Target, a bacterial four helix bundle protein: MPPYDITERTFEFAVQIVDLCVRRGERPGAPRRISDQLLKAGTSIGANVEEGQAGQSRADFISKNAIALKEARETAYWLRLLKRTLLVGSSEVETLLAEAEELKRILGAIVCRAKENA

Starting nanobody (both chains numbered sequentially): QVQLQESGGGLVQPGGSLRLSCTASESLSNILDMGWYRQISGKERELVARIYIPYPDTDYSDSVKGRFTITRDNTKNTVYLQMNSLKRGDTAVYYCNAAMITRAGLTDIWGQGTQVTVSS

Predicted complex (target, then binder):
């Protein structure tokens, strides 16, 4: 099995977030509004990870991955909100929430390690 | 799982030089940093030198600054530690380390260790 690439992992997460938000955003009101916020935060994780891989400095790498971490925290918040307010079809949300929590831990470890001895 | 193959240790007189190599079994694309730690007998393992893969930066412990140089060759998935002006206090087992992003998260991968002995 090939090793996991954080860039590929966060891109695949973004794809799943888009899929969820398209289906959930069909209903006006709170579902659409929450889906808009989740879409923005959930797709921004990978965008910032990719930008950090193109970085030319330690400071830029830390900055971009710290932003990705903040977006992962926000994404987990919206997924928790969906989990608590939805009456049906929550297994997909639970799966994405578990992944968001793992991304938080991984990105936190990356930022912490990059700051070590800085 | 990525494996690290170390080489280059041995016996050298004070003032001498050695070059350590550490080769990863796979591409460095999921590695944040690579380097060496050493364990002096009776002491905790300590950082010697570290090179970052995503950006051009290095860290050195104070005890080796100016004497040791870490470099990399991405085409060979290898990092090198050039150790000059060796002292008896540099005698230790040197362990290659990589901070690897895996399915389990950020994980330290270790080589088997290479003995460096500085003795007259």
């Amino acid at each position: 099995m090939p090793p996991y690439d954080i860039t590929e992992r966060t891109f695949e997460f973004a794809v799943q977030i888009v899929d969820l938000c398209v289906r959930r955003g069909e209903r006006p009101g709170a579902p659409r509004r929450i889906s808009d916020q989740l879409l923005k935060a959930g797709t921004s994780i990978g965008a910032n990870v990719e930008e950090g891989q193109a970085g030319q400095s330690r400071a830029d790498f830390i900055s971009k991955n710290a932003i990705a971490l903040k977006e992962a925290r926000e994404t987990a918040y919206w997924l928790r909100l969906l989990k608590r307010t939805l009456l049906v079809g929550s297994s997909e949300v639970e799966t994405l929430l578990a992944e968001a929590e793992e991304l938080k831990r991984i990105l936190g470890a990356i930022v912490c390690r990059a700051k070590e001895n800085a | 799982q990525v494996q690290l193959q170390e080489s280059g240790g041995g016996l050298v007189q004070p003032g001498g030089s050695l070059r350590l190599s550490c080769t990863a079994s796979e591409s460095l694309s999921n590695i944040l940093d690579m380097g060496w730690y050493r364990q002096i007998s009776g002491k905790e393992r300590e950082l010697v030198a570290r090179i970052y893969i995503p950006y051009p930066d290095t860290d050195y412990s104070d005890s080796v600054k100016g004497r040791f140089t870490i470099t990399r060759d991405n085409t060979k998935n290898t990092v090198y530690l050039q150790m000059n002006s060796l002292k008896r206090g540099d005698t230790a087992v040197y362990y290659c380390n990589a901070a690897m992003i895996t399915r389990a998260g950020l994980t330290d991968i270790w080589g088997q260790g290479t003995q460096v002995t500085v003795s007259s």

All structures and binding effects described here came from computation, and none was measured.

Step 1 combined L32M in CDR1, R50M in CDR2 and D108L in CDR3, and the variant ranked about the same as the starting design. Like the leucine before it, Met32 lay against the target's Phe61, Ile110 and Arg113, and it also reached Ala114. Met50 gave up the salt bridge to target Glu116, but also removed a positive charge from beside target Arg113. Leu108 only grazed Arg113, where the aspartate had formed a salt bridge, and the binder's Tyr52 and Asp57 lost interactions with target Arg58. Gains and losses may have cancelled. The starting design remained the current lead.

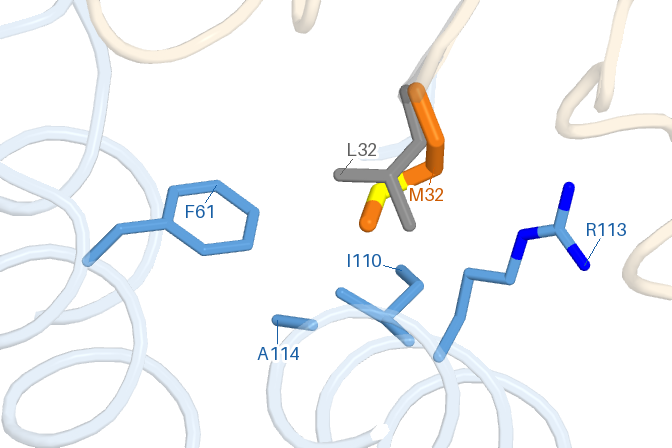
L32M with the old side chain in gray, the new one in orange, and target residues Phe61, Ile110, Arg113 and Ala114 in blue. Only one of the repeated predictions is pictured each time, with dashes for its possible hydrogen bonds; the text follows the consensus of the predictions, so the two can differ.

Step 2 introduced Y52Q in CDR2 with R103L and D108E in CDR3, giving a poorer predicted binder. Tyr52 had rested against target Arg58 and hydrogen bonded to it, whereas Gln52 turned to target Asn117. The binder's Asp33 and Arg50 also bonded to Asn117, and Arg50 lost its pairing with Glu116. Leu103 stayed by the target's N-terminus, touching Pro2 and Tyr4 and making a backbone hydrogen bond to Arg9, while Glu108 preserved the salt bridge to Arg113. Removing the aromatic ring from Arg58 was a plausible cost, though no mutation was tested alone. None was kept.

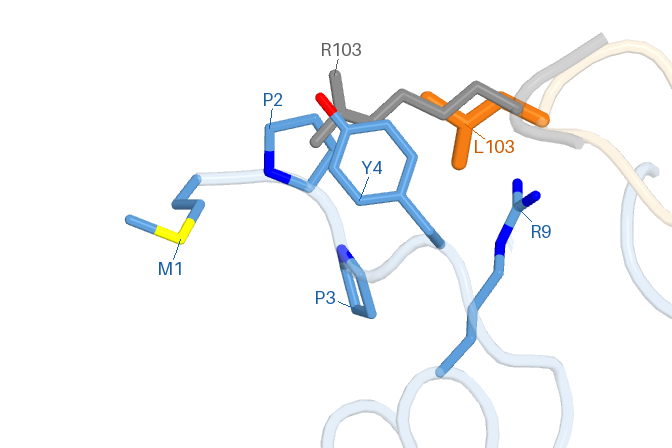
R103L among target residues Met1, Pro2, Pro3, Tyr4 and Arg9.

In step 3, three CDR3 mutations, R103M, G105T and L106G, together made predicted binding much weaker. In the current lead, Arg103 had contacted target Met1, Pro2 and Tyr4, Gly105 had brushed Arg105 and Ile106, and Leu106 had covered Ala109 and Arg113. The variant could not be placed reliably on the target, so its contacts were unknown. Deleting the leucine side chain and moving a flexible glycine along the loop may have disturbed both packing and loop shape. The variant was dropped.

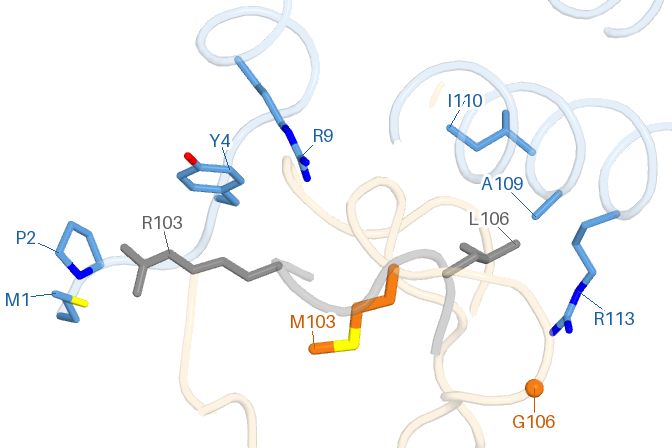
R103M and L106G, laid onto the earlier design's pose, with target residues including Tyr4, Arg9, Ala109 and Arg113.

Step 4 made the single CDR3 mutation D108R, which was predicted to diminish binding sharply. Asp108 had paired with target Arg113, and with arginine in its place no dependable binding arrangement emerged. A variant carrying neutral leucine here had held its rank in step 1, so the likelier problem was a long, positive side chain facing another arginine, rather than the missing salt bridge alone. Asp108 stayed.

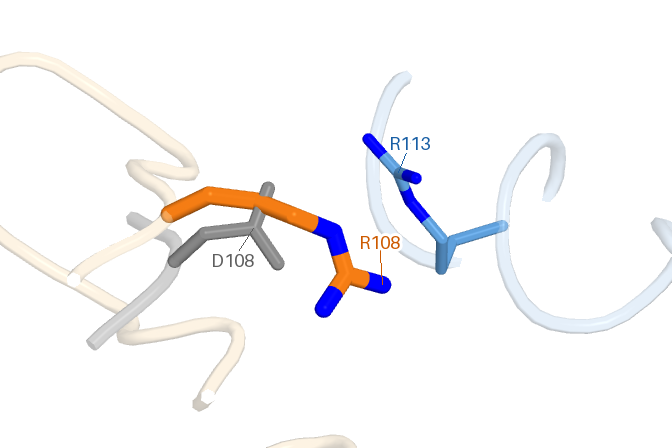
D108R shown with target Arg113.

Step 5 tried L106P, also in CDR3, and the result was inferior by the score. Leucine had spanned Ala109 and Arg113 on the target helix, while the shorter proline touched Ala109 and Ile110. The binder's Asn97 lost its hydrogen bond to Arg113, and Arg50 moved away from both Arg113 and Glu116. Proline restricts the backbone and cannot reach as far, which probably loosened the fit around Arg113. The current lead kept its leucine.

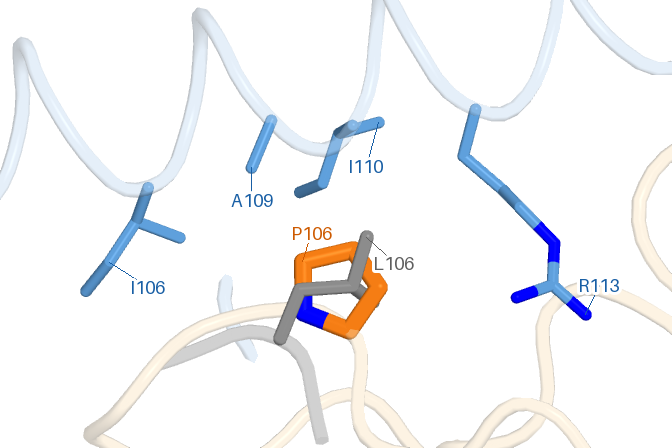
L106P beside target residues Ile106, Ala109, Ile110 and Arg113.

With R50E in CDR2, step 6 ranked far worse than the current lead. Arg50 had sat near target Arg113 while forming a salt bridge with Glu116. An acid might have seemed a good partner for Arg113, but Glu50 made no such pair and instead leaned on target Asn117, as did the binder's Tyr52. Given that the variant with neutral Met50 had been tolerated, repulsion from Glu116 or the binder's own acidic residues was a reasonable explanation. The mutation was discarded.

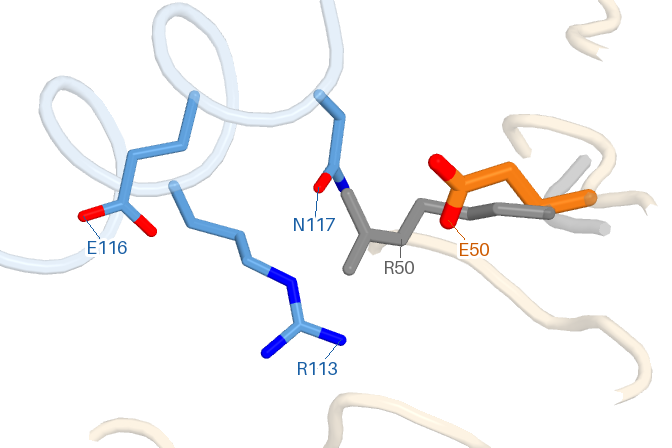
R50E with target residues Arg113, Glu116 and Asn117.

Step 7 placed R50H at the same position, and predicted binding was weaker. His50 exchanged the Glu116 salt bridge for a hydrogen bond to target Asn117, which the binder's Asp33 also engaged. Farther away, Leu106 gained contact with target Ile110, but Tyr52 lost its hydrogen bond to Arg58, Ile101 left Ile6 and Arg103 left Tyr4. These scattered changes suggested that a short, rigid ring shifted the binder in a way the position did not favor. Arg50 was retained.

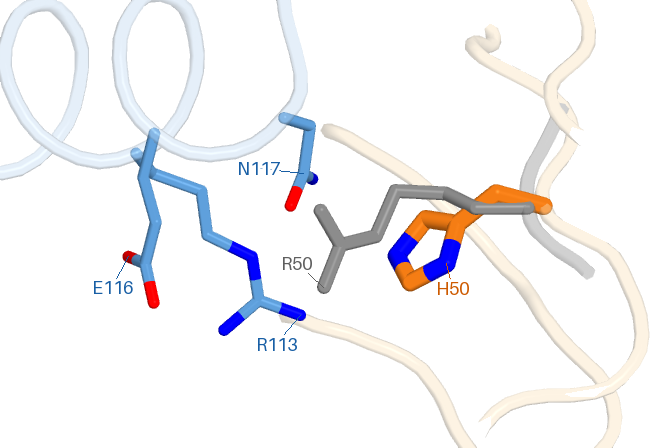
R50H with target residues Arg113, Glu116 and Asn117.

The mutation in step 8, D57V in CDR2, left predicted binding essentially unchanged. Valine still lay against target Arg58 but could not form the aspartate's salt bridge. The nearby binder residue Asp59 kept its own salt bridge to Arg58 and picked up contact with Ala118. The charge at position 57 therefore appeared dispensable, perhaps because Asp59 already partnered that arginine. The current lead was unchanged.

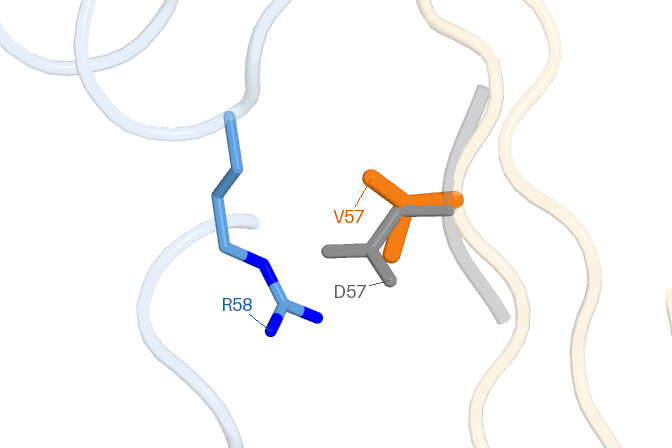
D57V next to target Arg58.

Step 9 brought together D57E in CDR2 and I101T and A104T in CDR3, a set that was predicted to boost binding. The longer Glu57 kept the salt bridge to target Arg58, added a hydrogen bond to its backbone and reached Ser57. Thr101 settled against target Ile106, where the isoleucine had touched Ile6 and Ile110. Thr104 traded alanine's backbone hydrogen bond to target Arg105 for packing against Glu102 and Arg105. Meanwhile the binder's Arg103 left Tyr4 and formed salt bridges with target Glu99 and Glu102, although the Arg50 pairing with Glu116 and the Asn97 bond to Arg113 disappeared. Better charge matching along CDR3 may have helped, but the gain could not be assigned to any one mutation. All three entered the current lead.

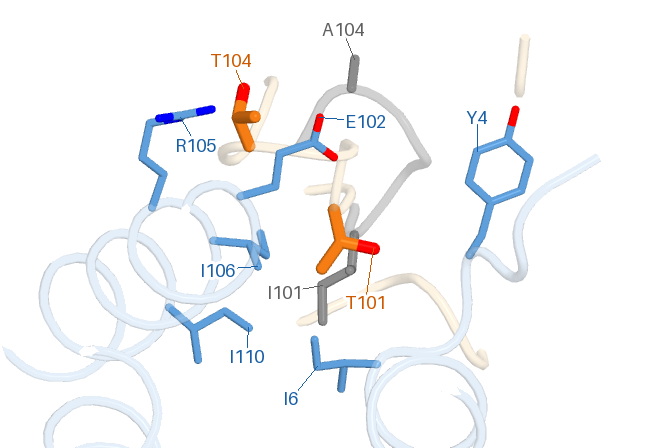
I101T and A104T with target residues including Ile6, Glu102, Arg105, Ile106 and Ile110.

Step 10 tested D33S in CDR1 and produced a much poorer predicted binder. Asp33 had formed a salt bridge with target Arg113, whereas the small, neutral serine made no lasting contact. The binder's Leu32 also slipped off target Ile110, which Thr101 now touched, and Arg103 lost its salt bridges to Glu99 and Glu102. Such widespread effects from one mutation implied that Asp33 helped hold the whole interface in register. The aspartate was kept.

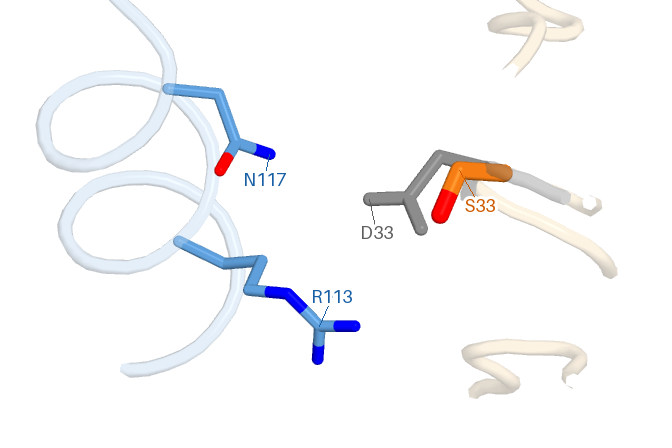
D33S with target residues Arg113 and Asn117.

In step 11, Y52W in CDR2 proved superior by the score. Tyrosine had contacted only target Arg58, through packing and a hydrogen bond. Tryptophan gave up that bond but stayed against Arg58 and extended to Arg113 and Ala114. A broad aromatic ring suits the flat guanidinium group and aliphatic stem of arginine, and the added coverage apparently outweighed the lost hydrogen bond. This variant became the current lead.

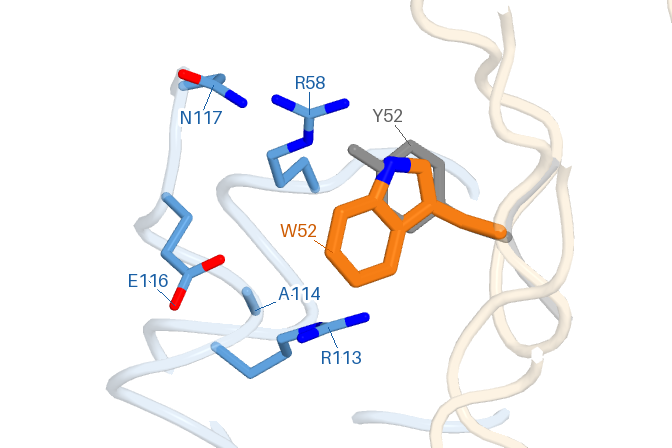
Y52W among target residues Arg58, Arg113, Ala114, Glu116 and Asn117.

Step 12 made L32E in CDR1, with no clear effect on the ranking. Leucine had touched target Phe61, Ile110 and Arg113, and glutamate retained only Ile110, without forming a salt bridge to Arg113. Putting a charge beside a hydrophobic patch would usually carry a cost, and the contacts did not explain why none showed. Leu32 remained in place.

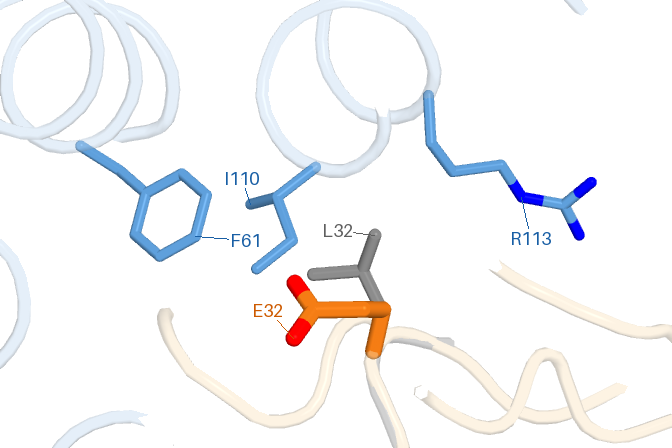
L32E beside target residues Phe61, Ile110 and Arg113.

For T104Y in CDR3, tried in step 13, predicted binding was weaker than for the current lead. Threonine had fitted against target Glu102 and Arg105, but tyrosine only skimmed Glu102. The neighboring binder residue Arg103 moved away from the like charge of target Arg9, yet also lost its salt bridge to Glu102. The ring was probably too bulky to lie against this part of the helix, and it was not adopted.

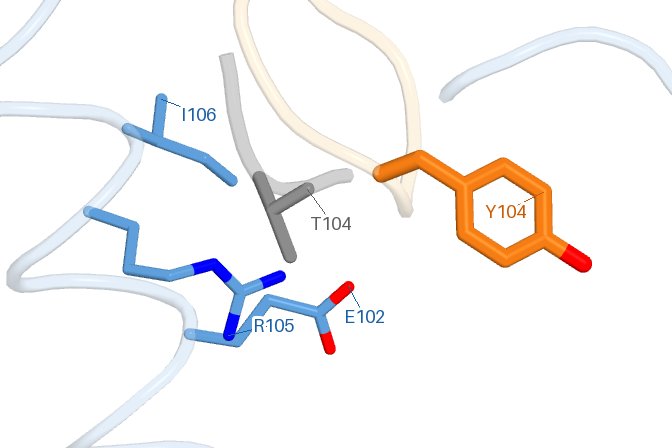
T104Y with target residues Glu102, Arg105 and Ile106.

Step 14 removed a hydroxyl from CDR2 through Y55F, and the design ranked better. Both rings lay against target Ser57, Arg58 and Phe61, so the contacts alone did not account for the difference. The tyrosine had shown no hydrogen bond to the target, and phenylalanine may have avoided the cost of partly burying an unpaired polar group. Phe55 was carried forward in the current lead.

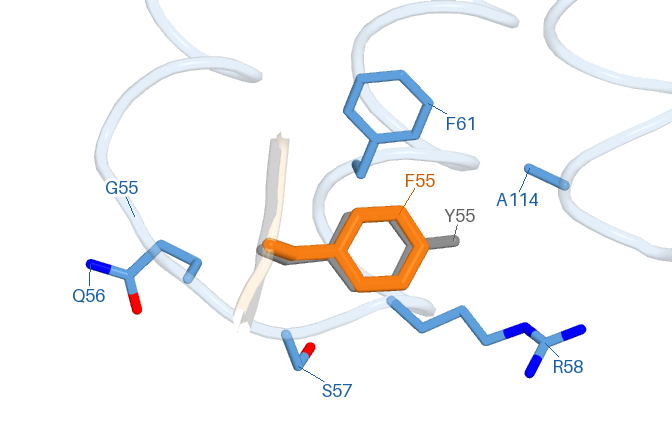
Y55F with target residues including Ser57, Arg58 and Phe61.

Step 15 substituted T102I in CDR3, which was predicted neither to boost nor to diminish binding. Both side chains made only glancing contact with target Tyr4, Arg9 and Ile106. With so little target surface in reach, extra hydrophobicity seemed to offer nothing, and the threonine stayed.

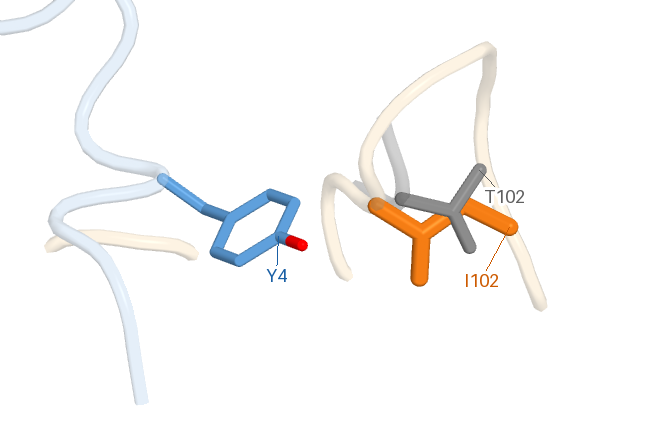
T102I near target Tyr4.

Step 16 combined R50K, W52Y and F55L, all in CDR2, and was far inferior by the score. Lys50 lacked the salt bridge to target Glu116, which Arg50 had regained in the current lead, yet stayed near the positive Arg113. Tyr52 restored the hydrogen bond to Arg58 but no longer reached Arg113 or Ala114, reversing the favorable change of step 11. Leu55 touched the same Ser57, Arg58 and Phe61 as before, without an aromatic face. The return to tyrosine likely contributed, while the shares of the other two mutations were unresolved. The variant was set aside.

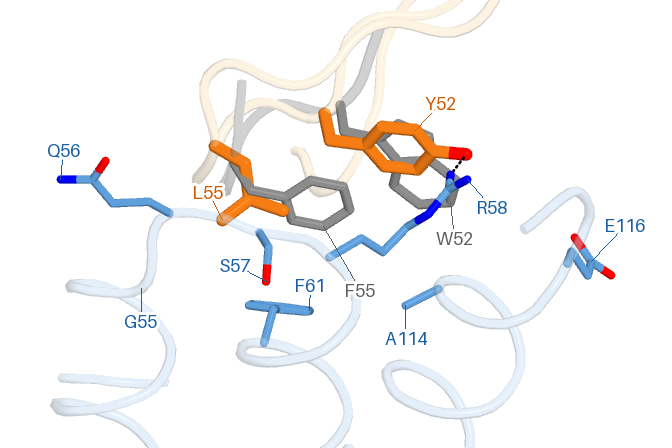
F55L and W52Y with target residues including Ser57, Arg58, Phe61, Ala114 and Glu116.

The best design overall came from step 14 and carried Y52W, Y55F, D57E, I101T and A104T. It ranked far better than the start, and its interface was predicted with confidence.

Final nanobody: QVQLQESGGGLVQPGGSLRLSCTASESLSNILDMGWYRQISGKERELVARIWIPFPETDYSDSVKGRFTITRDNTKNTVYLQMNSLKRGDTAVYYCNAAMTTRTGLTDIWGQGTQVTVSS

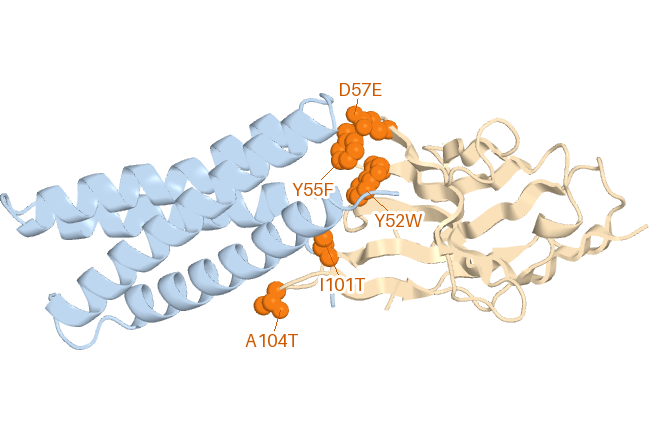
The whole final complex, with the target in pale blue, the binder in pale orange and the side chains that differ from the start as orange spheres.

Taken together, the predictions favored a binder built around the target's Arg113 and Arg58. At Arg113 they favored an acid at binder position 33 and a leucine at 106, supported by Asn97 and Asp108. Around Arg58 and Phe61 they favored large, mostly nonpolar aromatics, Trp52 and Phe55, with Asp59 supplying a counter-charge. In CDR3, the preferred combination had compact threonines at 101 and 104 against the target helix, with Arg103 reaching Glu99 and Glu102. No replacement tried for Arg50, near target Glu116, gave a better design, while positions 32, 57 and 102 tolerated changes in character. The predictions argued against removing the charge at 33, placing an acid or histidine at 50, putting arginine at 108, adding a bulky ring at 104, or shortening and stiffening position 106 with proline.